The starting design was a nanobody against a DsrE/DsrF-like family protein from Succinivibrionaceae, sitting with its CDRs and part of its framework against a stretch of target loop. No affinities were measured: every structure and binding outcome here is a prediction.

Target: MILIVISSSPVIDNLYEQGIETALNLADAEIDVSVLIEGEFLNCVEANPQCTGAKKLGQCKLYEVSVYSQSKVDLPFVKAIDTANLQQQASKIVVF

Starting nanobody: EVQLVESGGGLVQAGGSLRLSCVASGITVSTADLAWYRQPPGNERDWVATIDTTIISYADSVKGRFTVSRDNAKNTLYLQMNSLEPEDTATYYCWDYDRDIWGQGTLVTVSS

Co-folded model of the target and the binder:
């Protein structure tokens, strides 16, 4: 599976959008892809589950792309995980 | 209508074992994204384990002691708990990520 890591701050630039769009494009191509949120992106989602970054992340649910986090967030579709185990499952990791 | 019903909790001595069951209706356990959570007395719910089609993952506090499994014929999710400690005392819940539904919980009490 390809793992797309979203870690950049959603208030500084649009890099998180590029990461999410990459995951959606891979899913459209029927490639096994998952999303992991962490870093500044996760901090923003934890602080405000209604922020623009969290809303964009909701597109992954629509496309049935699994979304993981090491921390519980107030977005039900985001699955709690041990991030080391998830990274070990990945054949390629791409960070945004 | 979707329901999750936990069972198998009880009183057990430290070092003992229990197996919890979560029987589902209205969803198919073999394809569902499911979790076990627990709520110690007077505390918030803590994540225990996640199972989906990609991964089975455990919280650090239970790794090596707890094992999640599915029985597709019985549409049931299991939590096998070994080497139980007093800190494992909690109400255990199963949860469906996609539908945001919880079971009613089953109480596990581990005595020293």
């Amino acid at each position: 599976m390809i793992l797309i890591v979203i870690s950049s701050s959603p208030v500084i630039d649009n890099l998180y959008e590029q990461g999410i769009e990459t995951a959606l494009n891979l899913a459209d191509a029927e490639i096994d892809v998952s999303v992991l949120i962490e870093g500044e992106f996760l901090n923003c989602v934890e602080a405000n589950p209604q922020c623009t970054g969290a809303k964009k992340l909701g597109q992954c649910k629509l496309y049935e792309v699994s979304v993981y986090s090491q921390s519980k967030v107030d977005l039900p579709f985001v699955k709690a995980i041990d991030t080391a185990n998830l990274q070990q499952q990945a054949s390629k990791i791409v960070v945004f | 209508e979707v329901q999750l019903v936990e069972s198998g909790g009880g009183l057990v001595q430290a070092g003992g074992s229990l197996r919890l069951s979560c029987v589902a209706s209205g969803i198919t356990v073999s394809t569902a994204d499911l979790a076990w959570y627990r709520q110690p007395p007077g505390n918030e719910r803590d994540w225990v384990a996640t199972i989906d089609t990609t991964i089975i993952s455990y919280a650090d506090s239970v790794k090596g002691r707890f094992t999640v499994s599915r029985d597709n014929a019985k549409n049931t999710l299991y939590l096998q708990m070994n080497s139980l400690e007093p800190e494992d005392t909690a109400t255990y819940y199963c949860w469906d990520y996609d539908r945001d539904i919880w079971g009613q919980g089953t109480l596990v009490t581990v005595s020293s």

Numbering runs sequentially along each chain, not by an antibody scheme. The loop ran through the target's Pro76 to Asp82. The nanobody's CDR3 covered the Pro76 end, CDR1 and CDR2 flanked the target's Lys79, and framework Trp47 lay on its Ala80 and Ile81. Each design was compared with the template, the best design so far. Substituted residues are always the nanobody's, and the residues they touch are the target's.

The first design carried Thr54→Lys in CDR2 and Arg99→Glu in CDR3. Thr54 had only grazed Met1, Tyr68 and Gln89, and Arg99 had no lasting contact. The calculation favored the pair, which became the template. Lys54 formed a salt bridge with Asp32 and hydrogen bonds to Ser34 and the Val33 backbone. Its reach and charge probably helped, though Glu99, still without a partner, may have contributed.

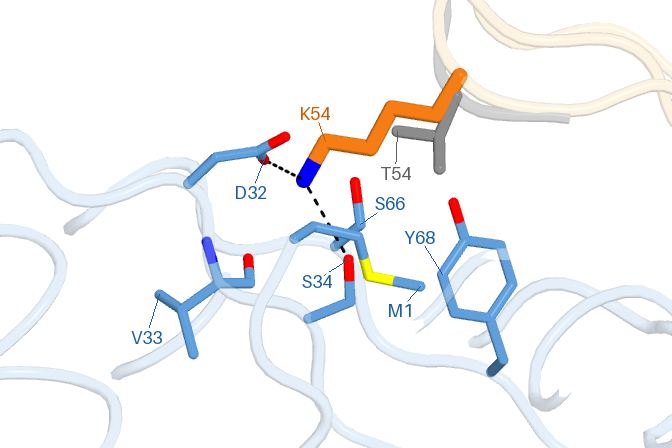
Thr54→Lys near the target's Asp32, Val33 and Ser34, with the old side chain gray, the new one orange and target residues blue. Dashes in these pictures mark polar contacts in a single prediction; the description keeps to bonds found in a majority of the models.

Next came Asp33→Asn and Tyr97→Trp. Asp33 had formed a salt bridge with Lys79, while Tyr97 lay against Val78 and Lys79 and hydrogen-bonded to the Ala80 backbone. Predicted affinity was far lower. Asn33 kept a hydrogen bond to Lys79 without the charge pairing, and Trp97 left Ala80 for Lys61, Ser66 and Phe77. Its new contacts apparently could not repay those losses.

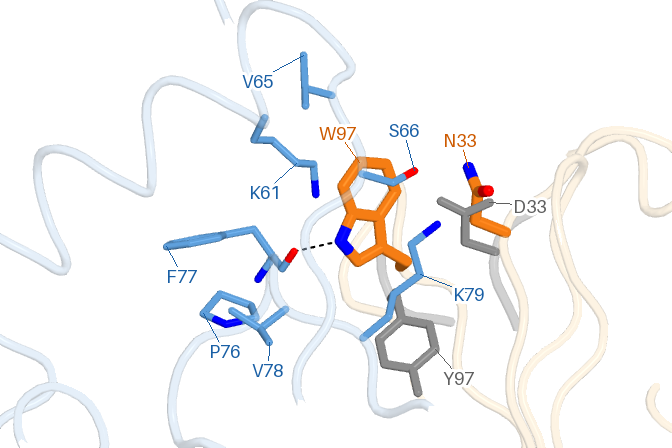
Tyr97→Trp and Asp33→Asn with the target's Lys61, Ser66, Phe77 and Lys79.

Tyr58→Trp and Asp100→Ser replaced residues that brushed Asp82 and rested on Pro76, respectively. Predicted affinity was essentially unchanged, and the template stayed. Both new residues repeated the old contacts, suggesting that neither original side chain was doing anything distinctive.

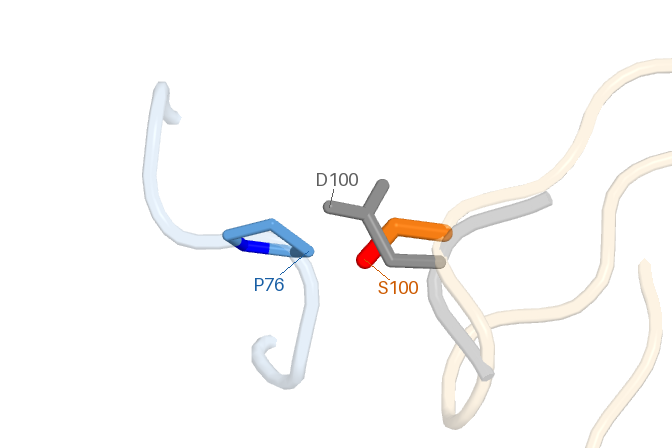
Asp100→Ser beside the target's Pro76.

Lys54→Tyr altered the partner of Asp32, Val33 and Ser34, while Asp98→Tyr changed a residue at the fringe of Lys61. This design was disfavored by the calculation. Tyr54 touched Met1 and hydrogen-bonded to Asp32, and Tyr98 reached Lys61 and Glu64. The lost salt bridge may have outweighed these gains, although framework contacts with the target's Lys72 and Asp82 also disappeared.

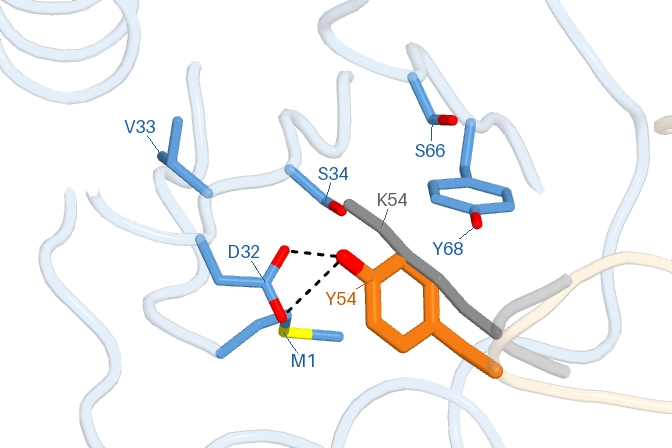
Lys54→Tyr near the target's Met1, Asp32 and Ser34.

Thr50→Ile, in CDR2, was paired with Asp98→Thr. Thr50 had hydrogen-bonded to the Ala80 backbone, and Asp98 had hardly reached Lys61. The pair was predicted to diminish binding sharply. No reliable docked arrangement emerged, so there were no new contacts to read; isoleucine's bulk or a changed CDR3 shape could have been responsible.

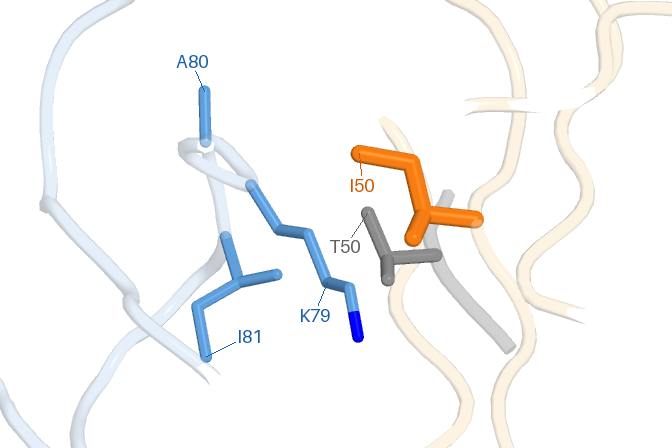
Thr50→Ile by the target's Lys79, Ala80 and Ile81.

Ser57→Asp and Tyr58→Ile changed neighbors in CDR2. In the template, Ser57 touched Ile81 and hydrogen-bonded to Asn85 and the Asp82 backbone, whereas Tyr58 just skimmed Asp82. The calculation strongly disfavored this design and could not place it with confidence. A carboxylate so near Asp82 would plausibly be repelled.

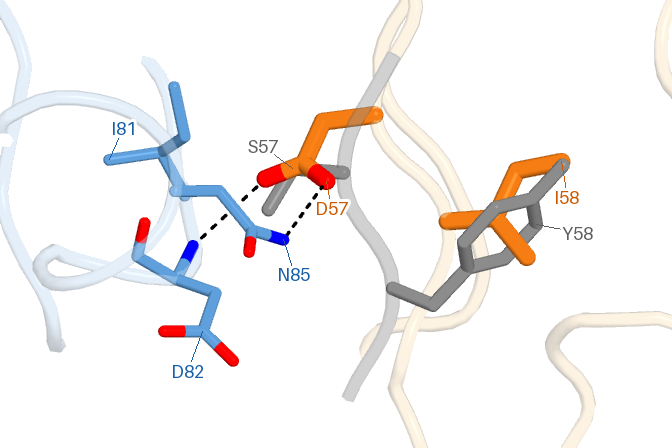
Ser57→Asp and Tyr58→Ile near the target's Ile81, Asp82 and Asn85.

Asp52→Tyr came with Tyr97→Glu. Asp52 had paired with Lys79 and hydrogen-bonded to Tyr68, and Tyr97 had covered Val78 through Ala80. Predicted affinity fell steeply, and the binding mode was uncertain. Both substitutions disturbed the surroundings of Lys79, one removing a countercharge and the other an aromatic surface.

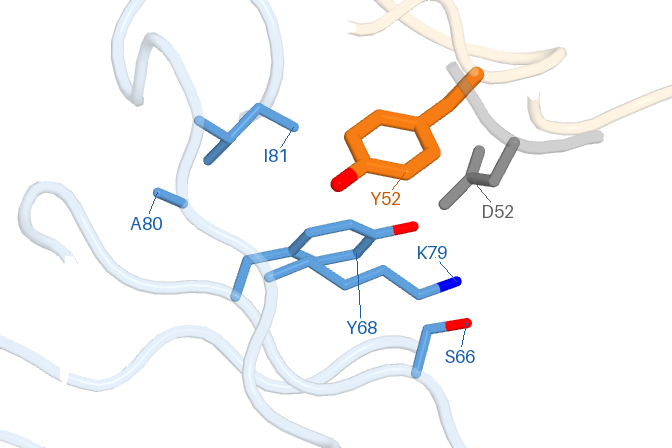
Asp52→Tyr near the target's Tyr68 and Lys79.

The same two partners of Lys79 were then changed by Asp52→Asn and Tyr97→Met. The calculation strongly disfavored the result, giving no dependable complex. Asparagine keeps aspartate's shape and methionine can pack, so the missing charge or the missing ring and hydroxyl may have mattered.

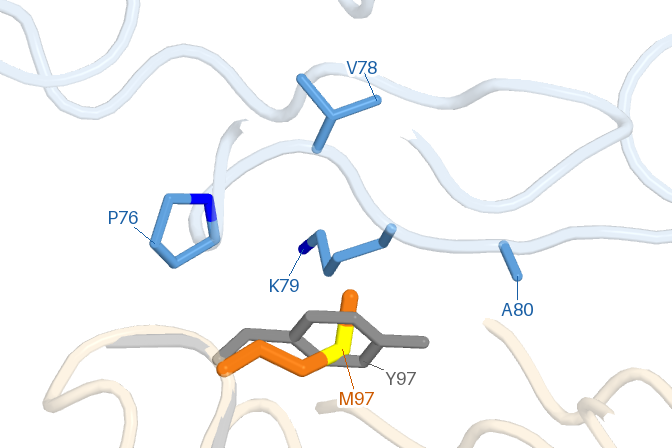
Tyr97→Met, laid onto the earlier design's pose, with the target's Val78, Lys79 and Ala80.

Asp33→Glu lengthened the other acid paired with Lys79, and Ile55→Tyr enlarged a CDR2 residue nestled among Tyr68, Ile81, Asn85, Leu86 and Gln89. Predicted affinity was much lower, with no trustworthy placement. The ring may have crowded this patch, or the longer acid may have fitted poorly.

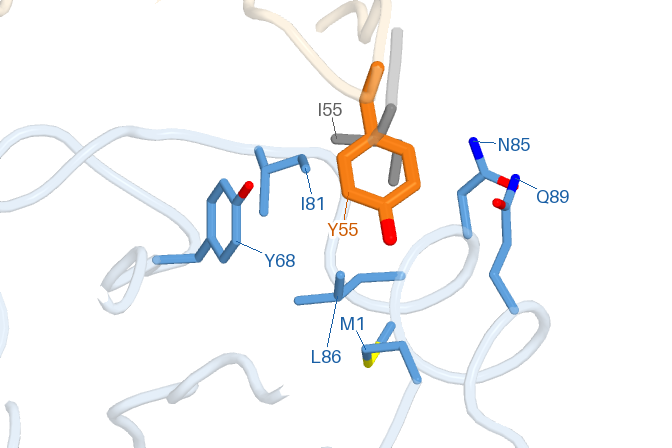
Ile55→Tyr among the target's Tyr68, Ile81, Leu86 and Gln89.

Ile55→Thr and Tyr97→Met changed the residues covering the Tyr68 and Leu86 patch and the Val78 to Ala80 stretch. Together they were predicted to diminish binding greatly, and the docking was unresolved. Threonine offers less nonpolar surface, but Met97 had already appeared in a disfavored design and could explain this alone.

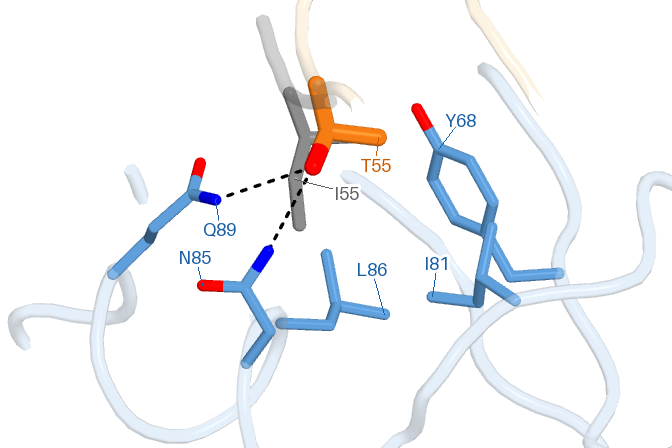
Ile55→Thr by the target's Tyr68, Ile81 and Leu86.

Asp52→Asn was then combined with Ile55→Leu, at two positions that both touched Tyr68, with Asp52 also holding Lys79. The design was heavily disfavored by the calculation and found no convincing position. Since leucine preserves size and hydrophobicity, the neutralized acid was the likelier cause.

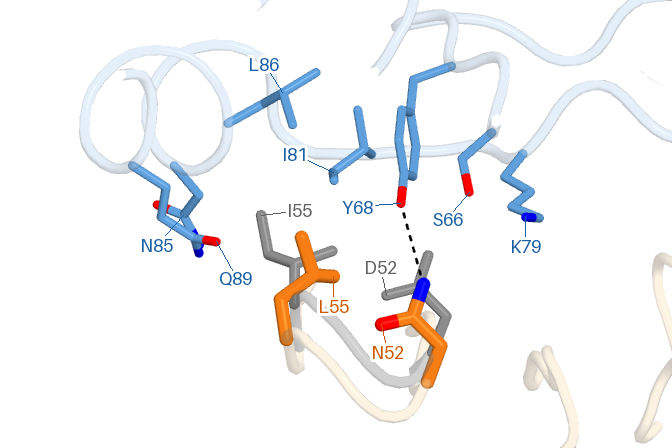
Ile55→Leu and Asp52→Asn with the target's Tyr68, Lys79 and Leu86.

Asp52→Arg reversed the charge facing Lys79, and Ser57→Ala removed the hydroxyl from the residue bonded to Asp82 and Asn85. Predicted affinity dropped a long way, and the complex was poorly defined. Arginine beside a lysine should be repulsive, and alanine's side chain cannot hydrogen-bond.

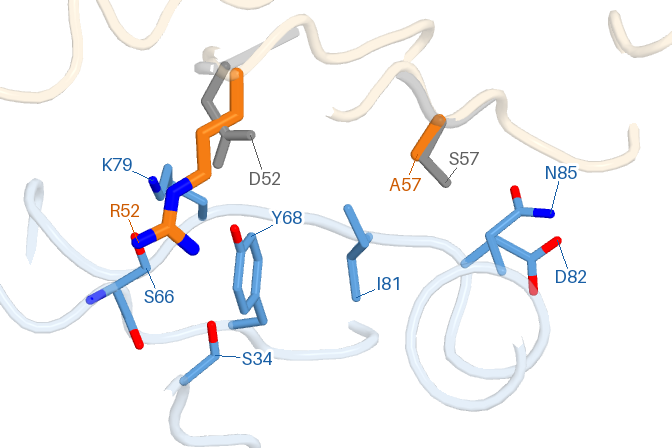
Asp52→Arg and Ser57→Ala, laid onto the earlier design's pose, near the target's Lys79, Asp82 and Asn85.

Trp95→Tyr and Asp100→Glu changed two CDR3 residues that had both rested on Pro76. The pair was predicted to boost binding and became the template. Tyr95 hydrogen-bonded to the Pro76 backbone, while Glu100 stayed on the proline and added a salt bridge with Lys61. Glutamate's extra methylene probably supplied the reach, though either substitution could have driven the gain.

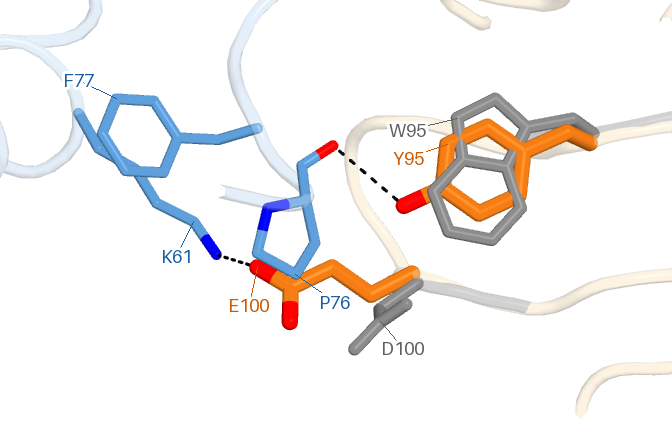
Asp100→Glu and Trp95→Tyr with the target's Lys61, Pro76 and Phe77.

Ser57→Glu and Tyr97→His replaced the residues hydrogen-bonded to the backbones of Asp82 and Ala80. The calculation strongly disfavored them and settled on no credible arrangement. Once more an acid was introduced near Asp82, and histidine may have been too short to stand in for tyrosine.

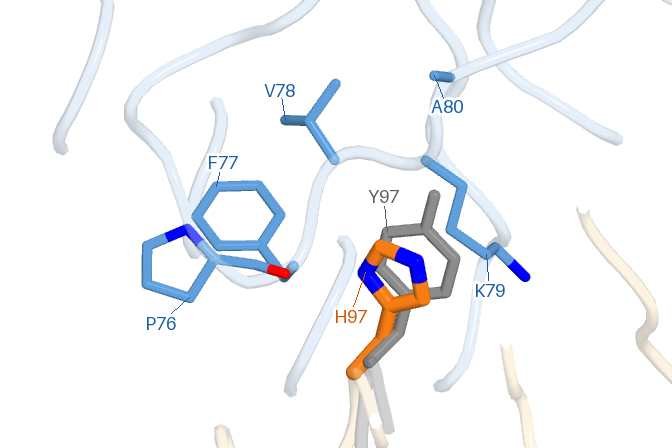
Tyr97→His beside the target's Val78, Lys79 and Ala80.

Asp33→Glu and Tyr97→Gly changed two residues that lay against Lys79. Predicted affinity was far lower, and the docking remained doubtful. Glycine removes the whole side chain and may loosen CDR3, so this said little about Glu33 itself.

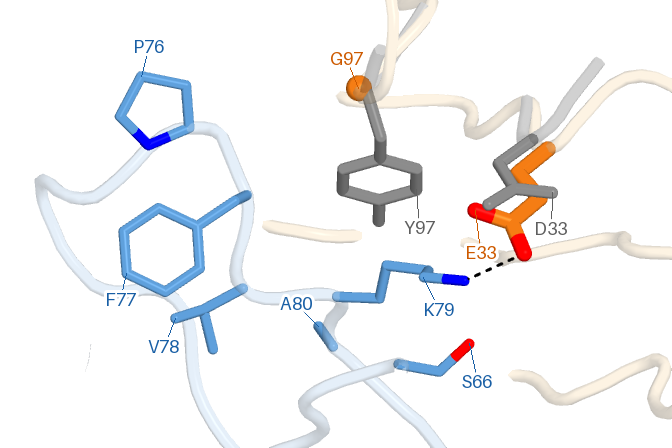
Tyr97→Gly and Asp33→Glu around the target's Val78, Lys79 and Ala80.

Ile55→Leu was paired with Glu100→Tyr. In this template Ile55 touched Tyr68, Asn85 and Leu86, and Glu100 held Lys61 and Pro76. Predicted affinity was higher, and the design became the template. Leu55 kept Tyr68 and Leu86. Tyr100 exchanged the salt bridge for a hydrogen bond to Lys61 and spread over Lys61, Pro76 and Phe77, plausibly gaining through broader packing. Leucine's acceptability here also pointed to Asn52 as the trouble in their earlier pairing.

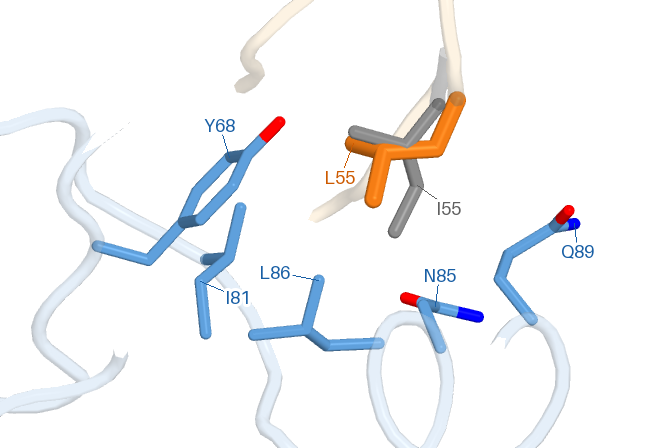
Ile55→Leu by the target's Tyr68, Ile81 and Leu86.

Thr50→Val and Tyr100→Phe each removed a hydroxyl, from residues hydrogen-bonded to the Ala80 backbone and to Lys61. The calculation had no real preference, so the template was kept. Val50 leaned on Lys79 and Ile81, and Phe100 retained the ring's contacts. The nanobody's Ser57 and Tyr97 also lost a hydrogen bond each, so added packing may have offset the polar losses.

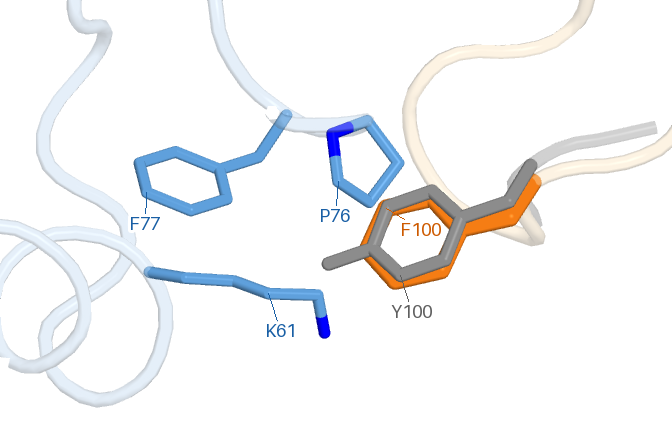
Tyr100→Phe against the target's Lys61, Pro76 and Phe77.

Tyr97→Glu and Tyr100→Ile replaced the rings lying on Val78 and Lys79 and on Lys61, Pro76 and Phe77. This was predicted to diminish binding severely. Glu97 found a salt bridge with Lys72 but gave up Val78 and Ala80, Ile100 touched only Pro76, and the nanobody's Tyr95 lost its hydrogen bond. One ion pair seemingly could not replace two aromatic surfaces.

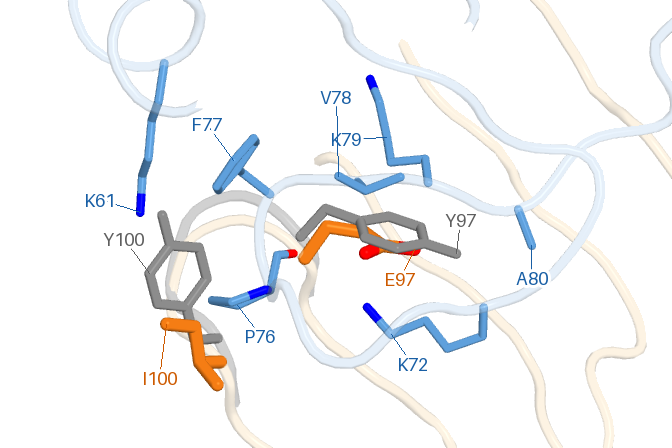
Tyr97→Glu and Tyr100→Ile with the target's Lys61, Lys72, Pro76 and Lys79.

Thr50→Val, at the Ala80 contact, was also combined with Tyr100→Arg, at the Lys61, Pro76 and Phe77 patch. Predicted affinity was lower. Val50 behaved as before, while Arg100 kept only Pro76 and brought positive charge near Lys61. The design with Val50 and Phe100 had matched the template, which implicated arginine, probably through repulsion and lost packing.

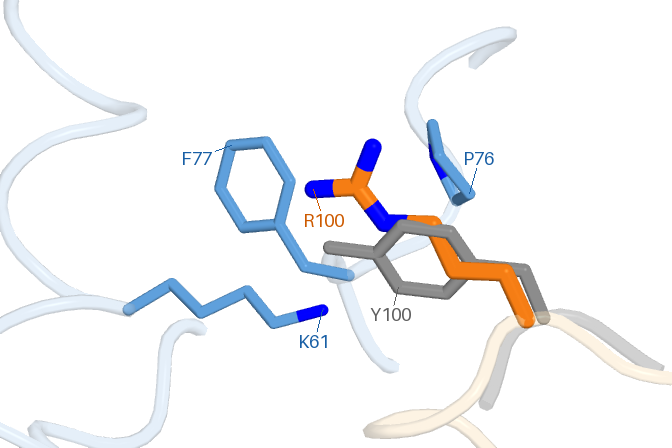
Tyr100→Arg near the target's Lys61, Pro76 and Phe77.

The best design overall carried Thr54→Lys, Ile55→Leu, Trp95→Tyr, Arg99→Glu and, by way of glutamate, Asp100→Tyr. Its predicted affinity was far higher than at the start, and its interface was modelled with confidence.

Best nanobody: EVQLVESGGGLVQAGGSLRLSCVASGITVSTADLAWYRQPPGNERDWVATIDTKLISYADSVKGRFTVSRDNAKNTLYLQMNSLEPEDTATYYCYDYDEYIWGQGTLVTVSS

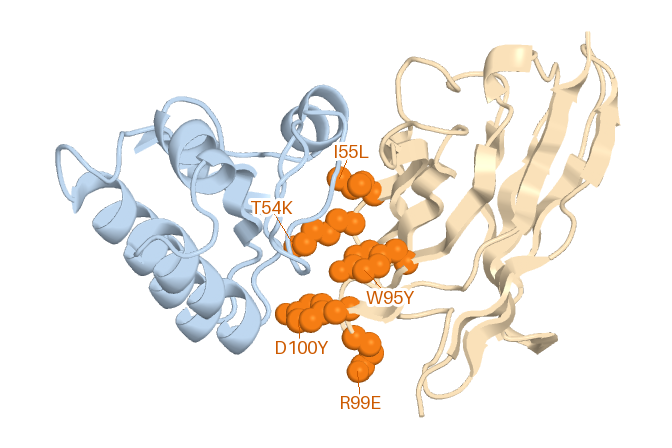
The whole final complex, with the target pale blue, the nanobody pale orange and side chains that differ from the start as orange spheres.

Although substitutions always came in pairs, the predictions favored a consistent pattern. At the core, they favored the nanobody's Asp33 and Asp52 around the target's Lys79, and its Tyr97 along the target's Val78 to Ala80. In CDR2 they favored threonine, or possibly valine, at 50, lysine at 54 for the target's Asp32, leucine or isoleucine at 55 on the target's Tyr68 and Leu86, and a small hydrogen-bonding serine at 57. In CDR3 they favored tyrosine at 95 for the target's Pro76 backbone and an aromatic ring at 100 across its Lys61, Pro76 and Phe77. The things to avoid, by the same predictions, were positive charge facing the target's Lys61 or Lys79, new acids beside its Asp82, and any replacement of the nanobody's Asp33, Asp52 or Tyr97.